Designing an antibody Fv against the PTS sorbitol transporter subunit IIA

The site posed a mixed chemical problem. On this target, the PTS sorbitol transporter subunit IIA from an unclassified Lactobacillus, a helical stretch carrying several carboxylates lies beside a patch of aromatic and aliphatic side chains. An antibody has to cover the hydrophobic surface without stranding the neighbouring charges away from water. All structures and changes in binding described here were predicted, and none was measured.

The target sequence: MEFKTKITRIGSDALKAEDQMIVLFGTAVTDEIAEVSLGQEFIDPSTQKKFTIEAGDSILIGSKKYLVNYVGRMTQENMRSIGHVNLIFNTTDNHLASAVYLDGEMDPADISLGTIITYAKS

The starting Fv: VH: EVHLVESGGGLVQPGRSLRLSCAASGFDMYLNRMHWVRQAPGKGLEWVSDILDALNRIGYADSVKGRFTVSRDNAKNSLYLQMNSLRGEDTAIYYCAKAETKRRGGLVFYMAVWGQGTTVTVSS VL: DIQMTQSPILLSASVGDRVTITCRASQSVRYALNWYQQRTNGSPRLLIYAADDLYSGVPSRFSGSGSGTDFTLTINSLQPDDEADYYCQQSYDTSAYTFGAGTRLEIK

In silico complex, binder last:
């Protein structure tokens, strides 16, 4: 089962190449969170409560594909409830509870309003 | 309606540990900055710690750094303060508070909702 | 750390009076200054945030003013329920969130 979201908001401080991290939230966030995050909405809202992701899966940002190396223990619950995940690029030792660790570098130019994020099973 | 209830206070000897809880209702604690603030007997308010768990942002006052740990349990919508190596000066009423924000140039944070407090007495 | 100095420490006034409490920061906190009320045996209650914004449910007789380093809380037409301790608090330095030492307001 594959899950798709659309980027609906880009915080003024959300996309910094040096961070190699993207913070995603659904709707109804505070100003503090909104400033540093991207908004995402499930294209099919009925699938959100069924969201799953595991190491070995893939994430596509637009057409660019990233392999999932590690998934934080709270990621599925937070994606199902509030649409929240941290995407961490170029895997580090830091294991955030609500995060997906991806291989490869993030390029802010790949992301704009309307960009599709695909969470794909292997 | 937003509501906060602290618990876990009590009498404890110096050097011992105690864990405080703050149960929240009416909002998602994960998305909101939460504070611990204490008030020693006959004294003013002193900020202790904050957490915005969604962004992994945690802060501590210098007086408690290394001894206190703030955490939360998303399933229980609860905030915790683990207090280790307690000292007499830690004797206080401990409040949890929910922050709100307003943009005015930069972000301004304010402690909009407070619990009733729980009392910690550190005495030999 | 930013120090917050309140004055007066103790204030005595009568119902109907207009009273002011001042708060001075040791360095600029811009508009990041909040005021809290605490009645005897009660929890703190937010009154004013961002220097001059009245929090929801707070009577309009309370007002705040100032920016930078000098701030004032004003209570017009003092009521019996206004007997309390009042605290200013800066949120410019989010590593400290310093409170003033408090002002006790007593009603004659």
């Amino acid at each position: 089962m594959e899950f798709k979201t659309k980027i609906t908001r880009i915080g003024s401080d959300a996309l910094k190449a040096e961070d190699q991290m993207i913070v995603l939230f659904g709707t109804a966030v505070t100003d503090e969170i909104a400033e540093v995050s991207l908004g995402q909405e499930f294209i099919d809202p009925s699938t959100q409560k069924k969201f799953t992701i595991e190491a070995g899966d893939s994430i596509l940002i637009g057409s660019k594909k990233y392999l999932v190396n590690y998934v934080g223990r709270m990621t599925q619950e937070n994606m199902r409830s509030i649409g929240h995940v941290n995407l961490i690029f170029n895997t580090t030792d830091n294991h955030l509870a609500s995060a997906v660790y991806l291989d490869g570098e993030m390029d802010p130019a790949d992301i704009s309003l309307g960009t599709i994020i695909t969470y794909a099973k292997s | 309606e937003v509501h906060l209830v602290e618990s876990g206070g009590g009498l404890v000897q110096p050097g011992r540990s105690l864990r405080l809880s703050c149960a929240a209702s009416g909002f998602d604690m994960y998305l909101n900055r939460m504070h611990w603030v204490r008030q020693a007997p006959g004294k003013g308010l002193e900020w202790v710690s904050d957490i915005l768990d969604a962004l992994n942002r945690i802060g501590y006052a210098d007086s408690v750094k290394g001894r206190f740990t703030v955490s939360r349990d998303n399933a229980k919508n609860s905030l915790y303060l683990q207090m280790n190596s307690l000292r007499g000066e830690d004797t206080a009423i401990y409040y949890c508070a929910k922050a709100e924000t307003k943009r005015r140039g930069g972000l301004v944070f304010y402690m909009a909702v407070w619990g009733q407090g729980t009392t910690v007495t550190v005495s030999s | 750390d930013i120090q917050m100095t309140q004055s007066p420490i103790l204030l005595s006034a009568s119902v109907g009076d207009r009273v002011t409490i001042t708060c001075r920061a040791s360095q600029s906190v811009r508009y990041a200054l909040n005021w809290y009320q605490q009645r005897t045996n009660g929890s703190p209650r937010l009154l004013i945030y961002a220097a001059d914004d009245l929090y929801s449910g707070v009577p309009s007789r309370f007002s705040g003013s100032g920016s930078g380093t000098d701030f004032t809380l004003t209570i017009n037409s003092l009521q019996p329920d206004d007997e309390a301790d009042y605290y200013c608090q800066q949120s410019y330095d989010t590593s400290a969130y310093t409170f003033g030492a408090g002002t006790r307001l007593e009603i004659k």

Residues are numbered sequentially along each chain, not by an antibody convention. In the starting model, the heavy chain made the interface. Heavy Y30, L31, L52, A54, L55 and N56 covered a largely nonpolar surface formed by target F25, I33, V36, I82, H84 and L96. Heavy R33 and R57 formed salt bridges with target E32, and heavy R103 with target E35, while heavy L107 and F109 lay against the acidic stretch.

1. The first variant carried heavy A54L, which lowered the predicted affinity relative to the starting design. The alanine, in CDR-H2, had rested against target F25. Leucine is a chemically reasonable partner for a phenyl ring, but the variant could not be placed on the target with confidence. The extra bulk may have been hard to accommodate among the surrounding residues as they then stood. The alanine was kept.

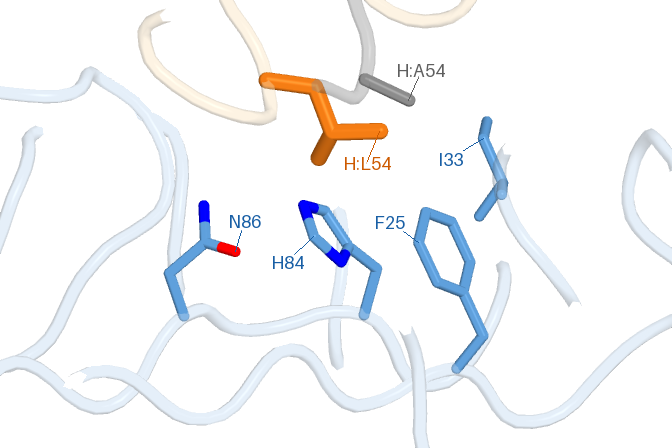
Heavy A54L is shown with target F25, I33, H84 and N86, with the old side chain in gray, the new one in orange and target residues in blue. Throughout, dashed lines are the polar contacts of just the one model drawn; the discussion ignores those that don't recur across predictions.

2. Against the target, the heavy L52S variant was predicted to perform far worse than the starting design. This CDR-H2 leucine had packed against target E32 and I33, where the acidic and hydrophobic surfaces meet. With serine, no reliable binding mode emerged. A small hydroxyl side chain presumably could not replace that nonpolar packing, and the leucine stayed.

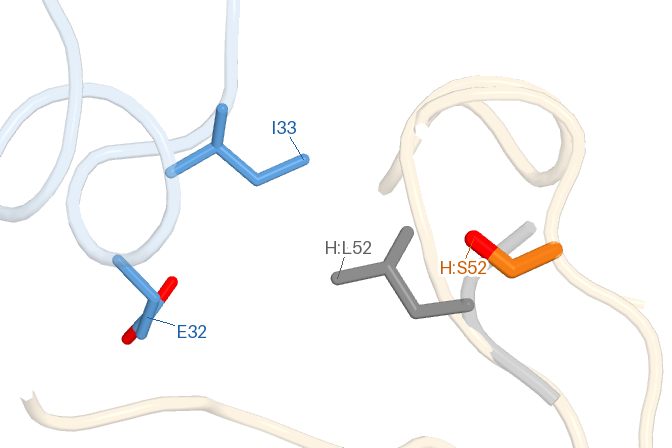
Heavy L52S is shown with target E32 and I33.

3. After heavy R33K, modelled binding was reduced. The arginine, in CDR-H1, had formed a salt bridge with target E32, and the lysine variant gave no dependable model of the complex. Because the charge was conserved, the likely difference was geometry: a guanidinium group reaches farther and can engage both oxygens of a carboxylate. The arginine was retained.

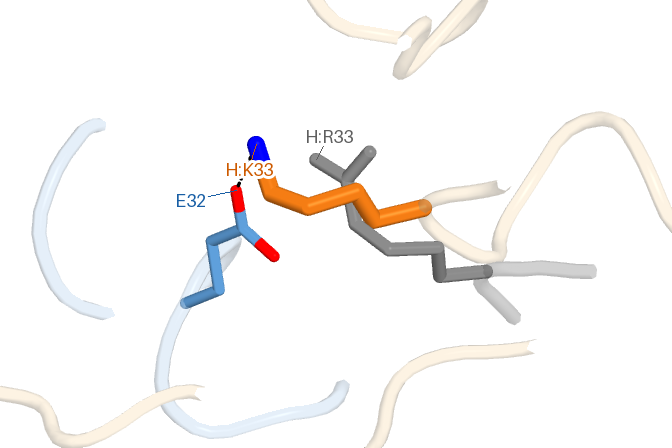
Heavy R33K is shown with target E32.

4. Together, heavy A54P, L55Y, N56W and F109Y appeared to compromise predicted binding severely. In CDR-H2, heavy A54 had contacted target F25, heavy L55 had covered target I33 and V36, and heavy N56 had met target L96. In CDR-H3, heavy F109 had lain on target E32. The variant's position on the target was uncertain. A proline followed by two large aromatics could have distorted or crowded CDR-H2, but no single substitution could be blamed, and none was kept.

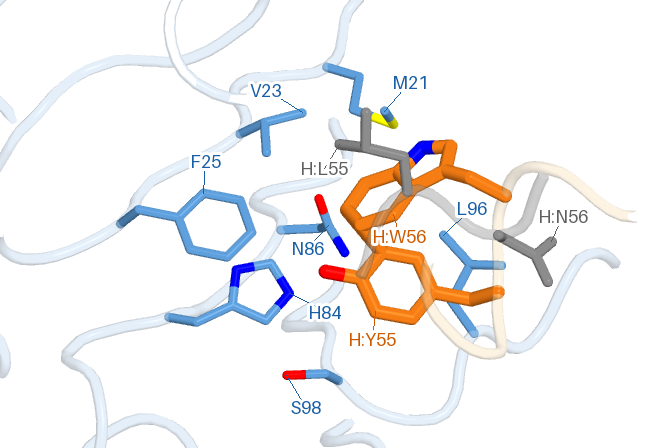
Heavy L55Y and N56W, laid onto the earlier design's pose, are shown with target M21, V23, F25, H84, N86, L96 and S98.

5. With heavy F109K, predicted binding was better. The lysine packed against target E32 just as the phenylalanine had, while heavy R57 lost its salt bridge to that glutamate. The lysine formed no salt bridge of its own in this model, so the contacts alone did not explain the gain. Plausibly, a flexible cation suited the acidic surroundings better than a phenyl ring. This variant became the best design so far.

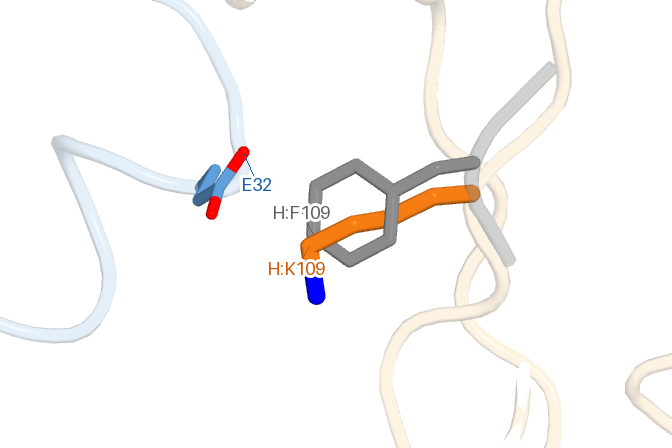
Heavy F109K is shown with target E32.

6. The next variant combined heavy N32T, D53E and K109F with light Y55H, and its computed affinity fell below that of the best design so far. Heavy N32 had only grazed target T30, and the threonine made no lasting contact. Heavy position 53 and light position 55 had no steady contact with the target before or after. The restored phenylalanine again lay on target E32. Losing the lysine was the obvious suspect, given variant 5, although the other substitutions could have acted through loop shape. All were discarded.

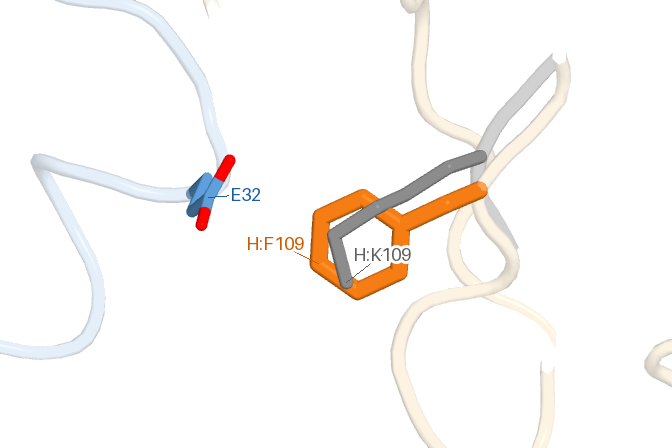
Heavy K109F is shown with target E32.

7. The variant bearing heavy L31F, L55Y, R103H and K109N was predicted to perform far worse than the best design so far. Heavy L31, in CDR-H1, had nestled against target F25, I33 and I82, and heavy L55 against target I33 and V36. In CDR-H3, heavy R103 had paired with target E35, and heavy K109 had lain on target E32. No convincing complex was obtained. The set enlarged two hydrophobic side chains and removed positive charge facing the glutamates, and either change could have been costly. It was not carried forward.

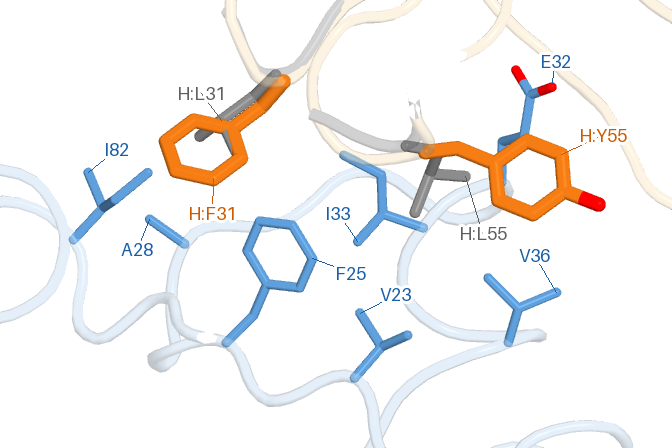
Heavy L31F and L55Y, laid onto the earlier design's pose, are shown with target V23, F25, A28, E32, I33, V36 and I82.

8. Following heavy N56H, modelled binding was essentially unchanged. The histidine kept the asparagine's packing on target L96 and added a hydrogen bond to target N86. A new hydrogen bond need not bring a net gain, since both partners give up bonds to water to make it, and that may have been the case here. The asparagine remained in the best design so far.

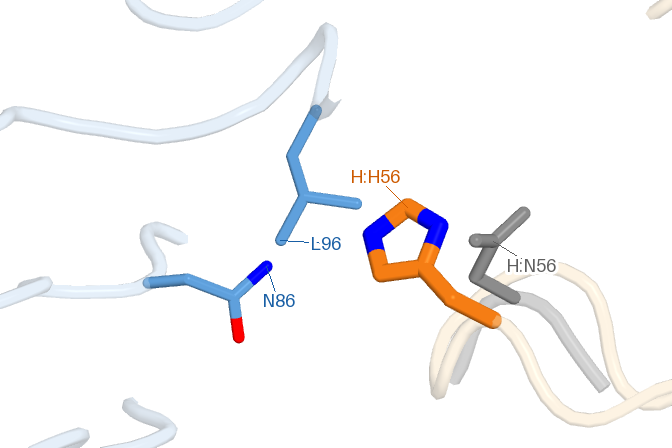
Heavy N56H is shown with target N86 and L96.

9. Introducing heavy R33Y, A54Y, L107Y and K109Y together appeared to weaken predicted binding greatly. Heavy R33 and K109 had both engaged target E32, heavy A54 had touched target F25, and heavy L107, in CDR-H3, had spread across target D31, E32 and E35. The variant found no well-defined pose. Tyrosine is common in antibody interfaces, but here it stripped positive charge from around target E32 and put a large ring where a methyl group had been. These effects could not be separated, and the set was dropped.

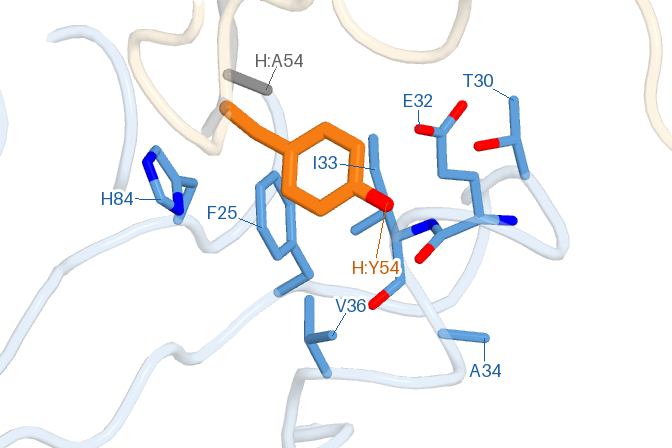
Heavy A54Y, laid onto the earlier design's pose, is shown with target F25, T30, E32, I33, A34, V36 and H84.

10. With heavy Y30Q, A54L, R57Q and L107H, predicted binding was better. Heavy Y30, in CDR-H1, had packed on target I82 and H84 and hydrogen-bonded to the histidine, whereas the glutamine merely brushed target I82. Heavy L54 kept the contact with target F25 and gained a backbone hydrogen bond to target H84. Heavy position 57, in CDR-H2, was marginal before and after. Heavy H107 gave up the leucine's broad coverage of the acidic stretch to pack on and hydrogen-bond with target E35. Nearby, heavy L55 picked up target F25 as heavy L31 left it, and heavy L31 gained a backbone hydrogen bond to target T30. Heavy A54L had been unfavorable alone in variant 1, so its effect probably depended on context, perhaps on room freed by the tyrosine. No one substitution could take the credit, and all four entered the best design so far.

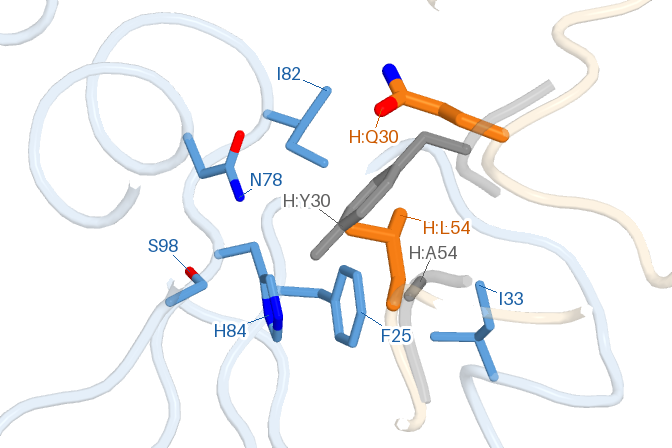
Heavy A54L and Y30Q are shown with target F25, I33, N78, I82, H84 and S98.

11. The reversion heavy H107L sharply lowered the predicted affinity relative to the best design so far. The histidine had both packed against and hydrogen-bonded to target E35, and without it the complex could not be modelled with confidence. Leucine offers a carboxylate no donor. Earlier designs had managed with leucine here, so the inference was that this remodelled interface had come to rely on the polar contact. The histidine was kept.

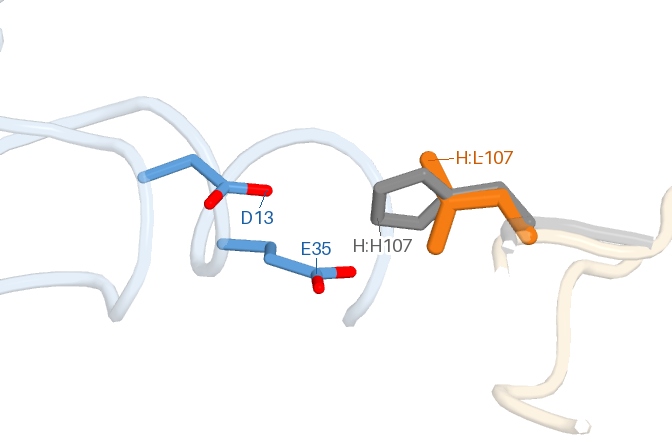
Heavy H107L, laid onto the earlier design's pose, is shown with target D13 and E35.

12. The heavy N56G variant was predicted to perform better than the best design so far. Glycine gave up nearly all of the asparagine's contact with target L96, and heavy L55 lost target I33. In exchange, heavy L31 regained target F25, heavy R33 packed against target E32, and heavy L54 packed against target H84. Together with the neutral result for histidine, this suggested that side-chain contacts at heavy position 56 were worth little. Glycine's small size and backbone freedom may have let CDR-H2 settle more favorably. The substitution was carried forward.

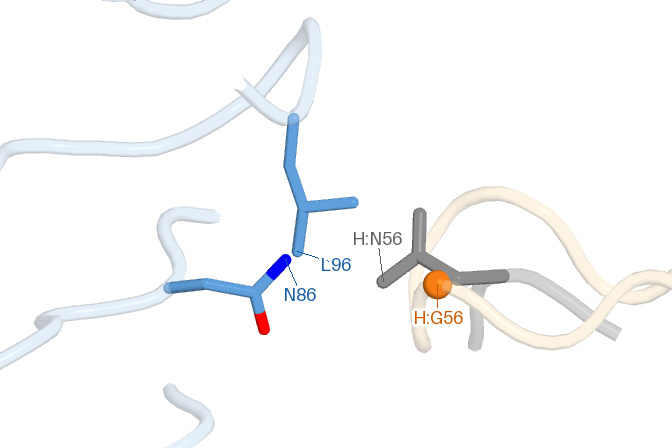
Heavy N56G is shown with target N86 and L96.

13. When heavy H107L was tried again, now alongside heavy G56, modelled binding was greatly reduced. The substitution removed the histidine that packed on and hydrogen-bonded to target E35, and once more no trustworthy pose resulted. The change in CDR-H2 had apparently not relieved the dependence on this CDR-H3 contact, so the histidine stayed.

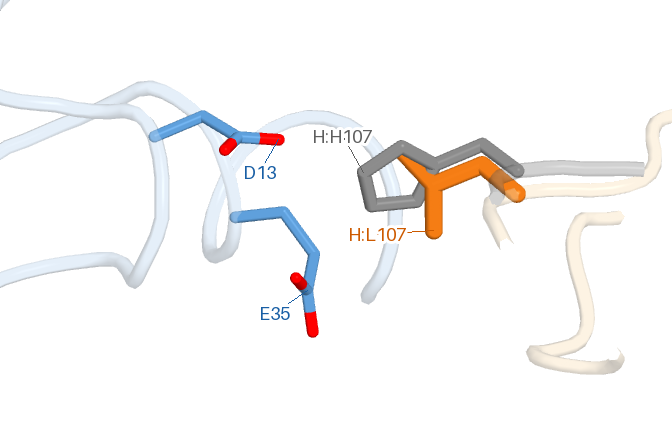
Heavy H107L, laid onto the earlier design's pose, is shown with target D13 and E35.

14. Heavy L52K appeared to compromise predicted binding severely. The leucine had still been packed against target E32 and I33, and the lysine variant lacked a credible placement. A cation near the glutamate might have looked attractive, but this position also faced an isoleucine. With serine likewise poor, the simplest reading was that it needed a branched, nonpolar side chain. The leucine was retained.

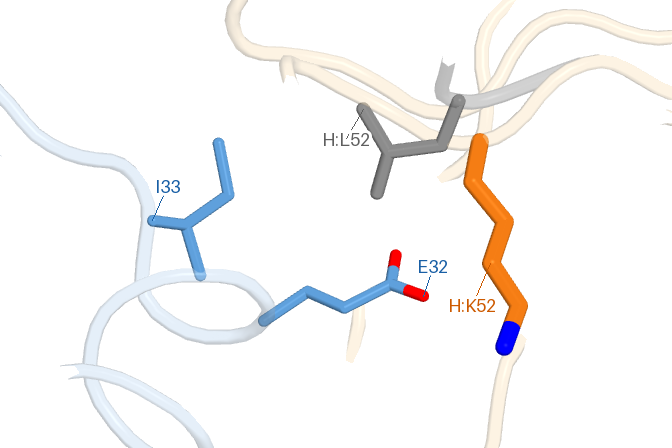
Heavy L52K is shown with target E32 and I33.

The best design overall was variant 12, which carried heavy Y30Q, A54L, N56G, R57Q, L107H and F109K with an unchanged light chain. It was predicted to bind far better than the starting design, although its modelled interface was only moderately confident.

Its sequence: VH: EVHLVESGGGLVQPGRSLRLSCAASGFDMQLNRMHWVRQAPGKGLEWVSDILDLLGQIGYADSVKGRFTVSRDNAKNSLYLQMNSLRGEDTAIYYCAKAETKRRGGHVKYMAVWGQGTTVTVSS VL: DIQMTQSPILLSASVGDRVTITCRASQSVRYALNWYQQRTNGSPRLLIYAADDLYSGVPSRFSGSGSGTDFTLTINSLQPDDEADYYCQQSYDTSAYTFGAGTRLEIK

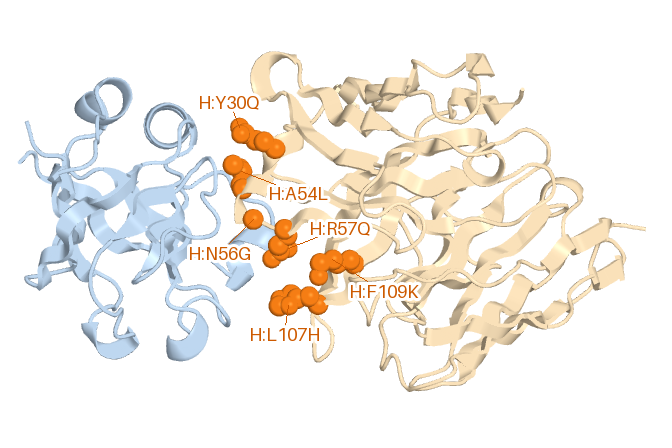
The final complex is shown with the target in pale blue, the binder in pale orange and the side chains that differ from the start as orange spheres.

On the acidic side, the predictions favored cations and hydrogen-bond donors in particular places. In the final model, target E32 formed salt bridges with heavy R33 and K109 and was flanked by heavy T101, while target E35 was held by heavy R103 and H107. Single substitutions supported arginine over lysine at heavy 33, lysine over phenylalanine at heavy 109, and histidine over leucine at heavy 107. Heavy R103 was never tested alone.

On the hydrophobic side, the predictions favored aliphatic side chains. Heavy L31, L52, L54 and L55 together covered target F25, I33, V36 and H84, with backbone hydrogen bonds from heavy L31 to target T30 and from heavy L54 to target H84 and N86. Leucine at heavy 54 appeared in a favored design only alongside other substitutions, and glycine was the preferred residue at heavy 56. The predictions argued against serine or lysine at heavy 52, against removing positive charge around the glutamates, and against loading the interface with several large aromatics at once, although the last two lessons came largely from combined substitutions.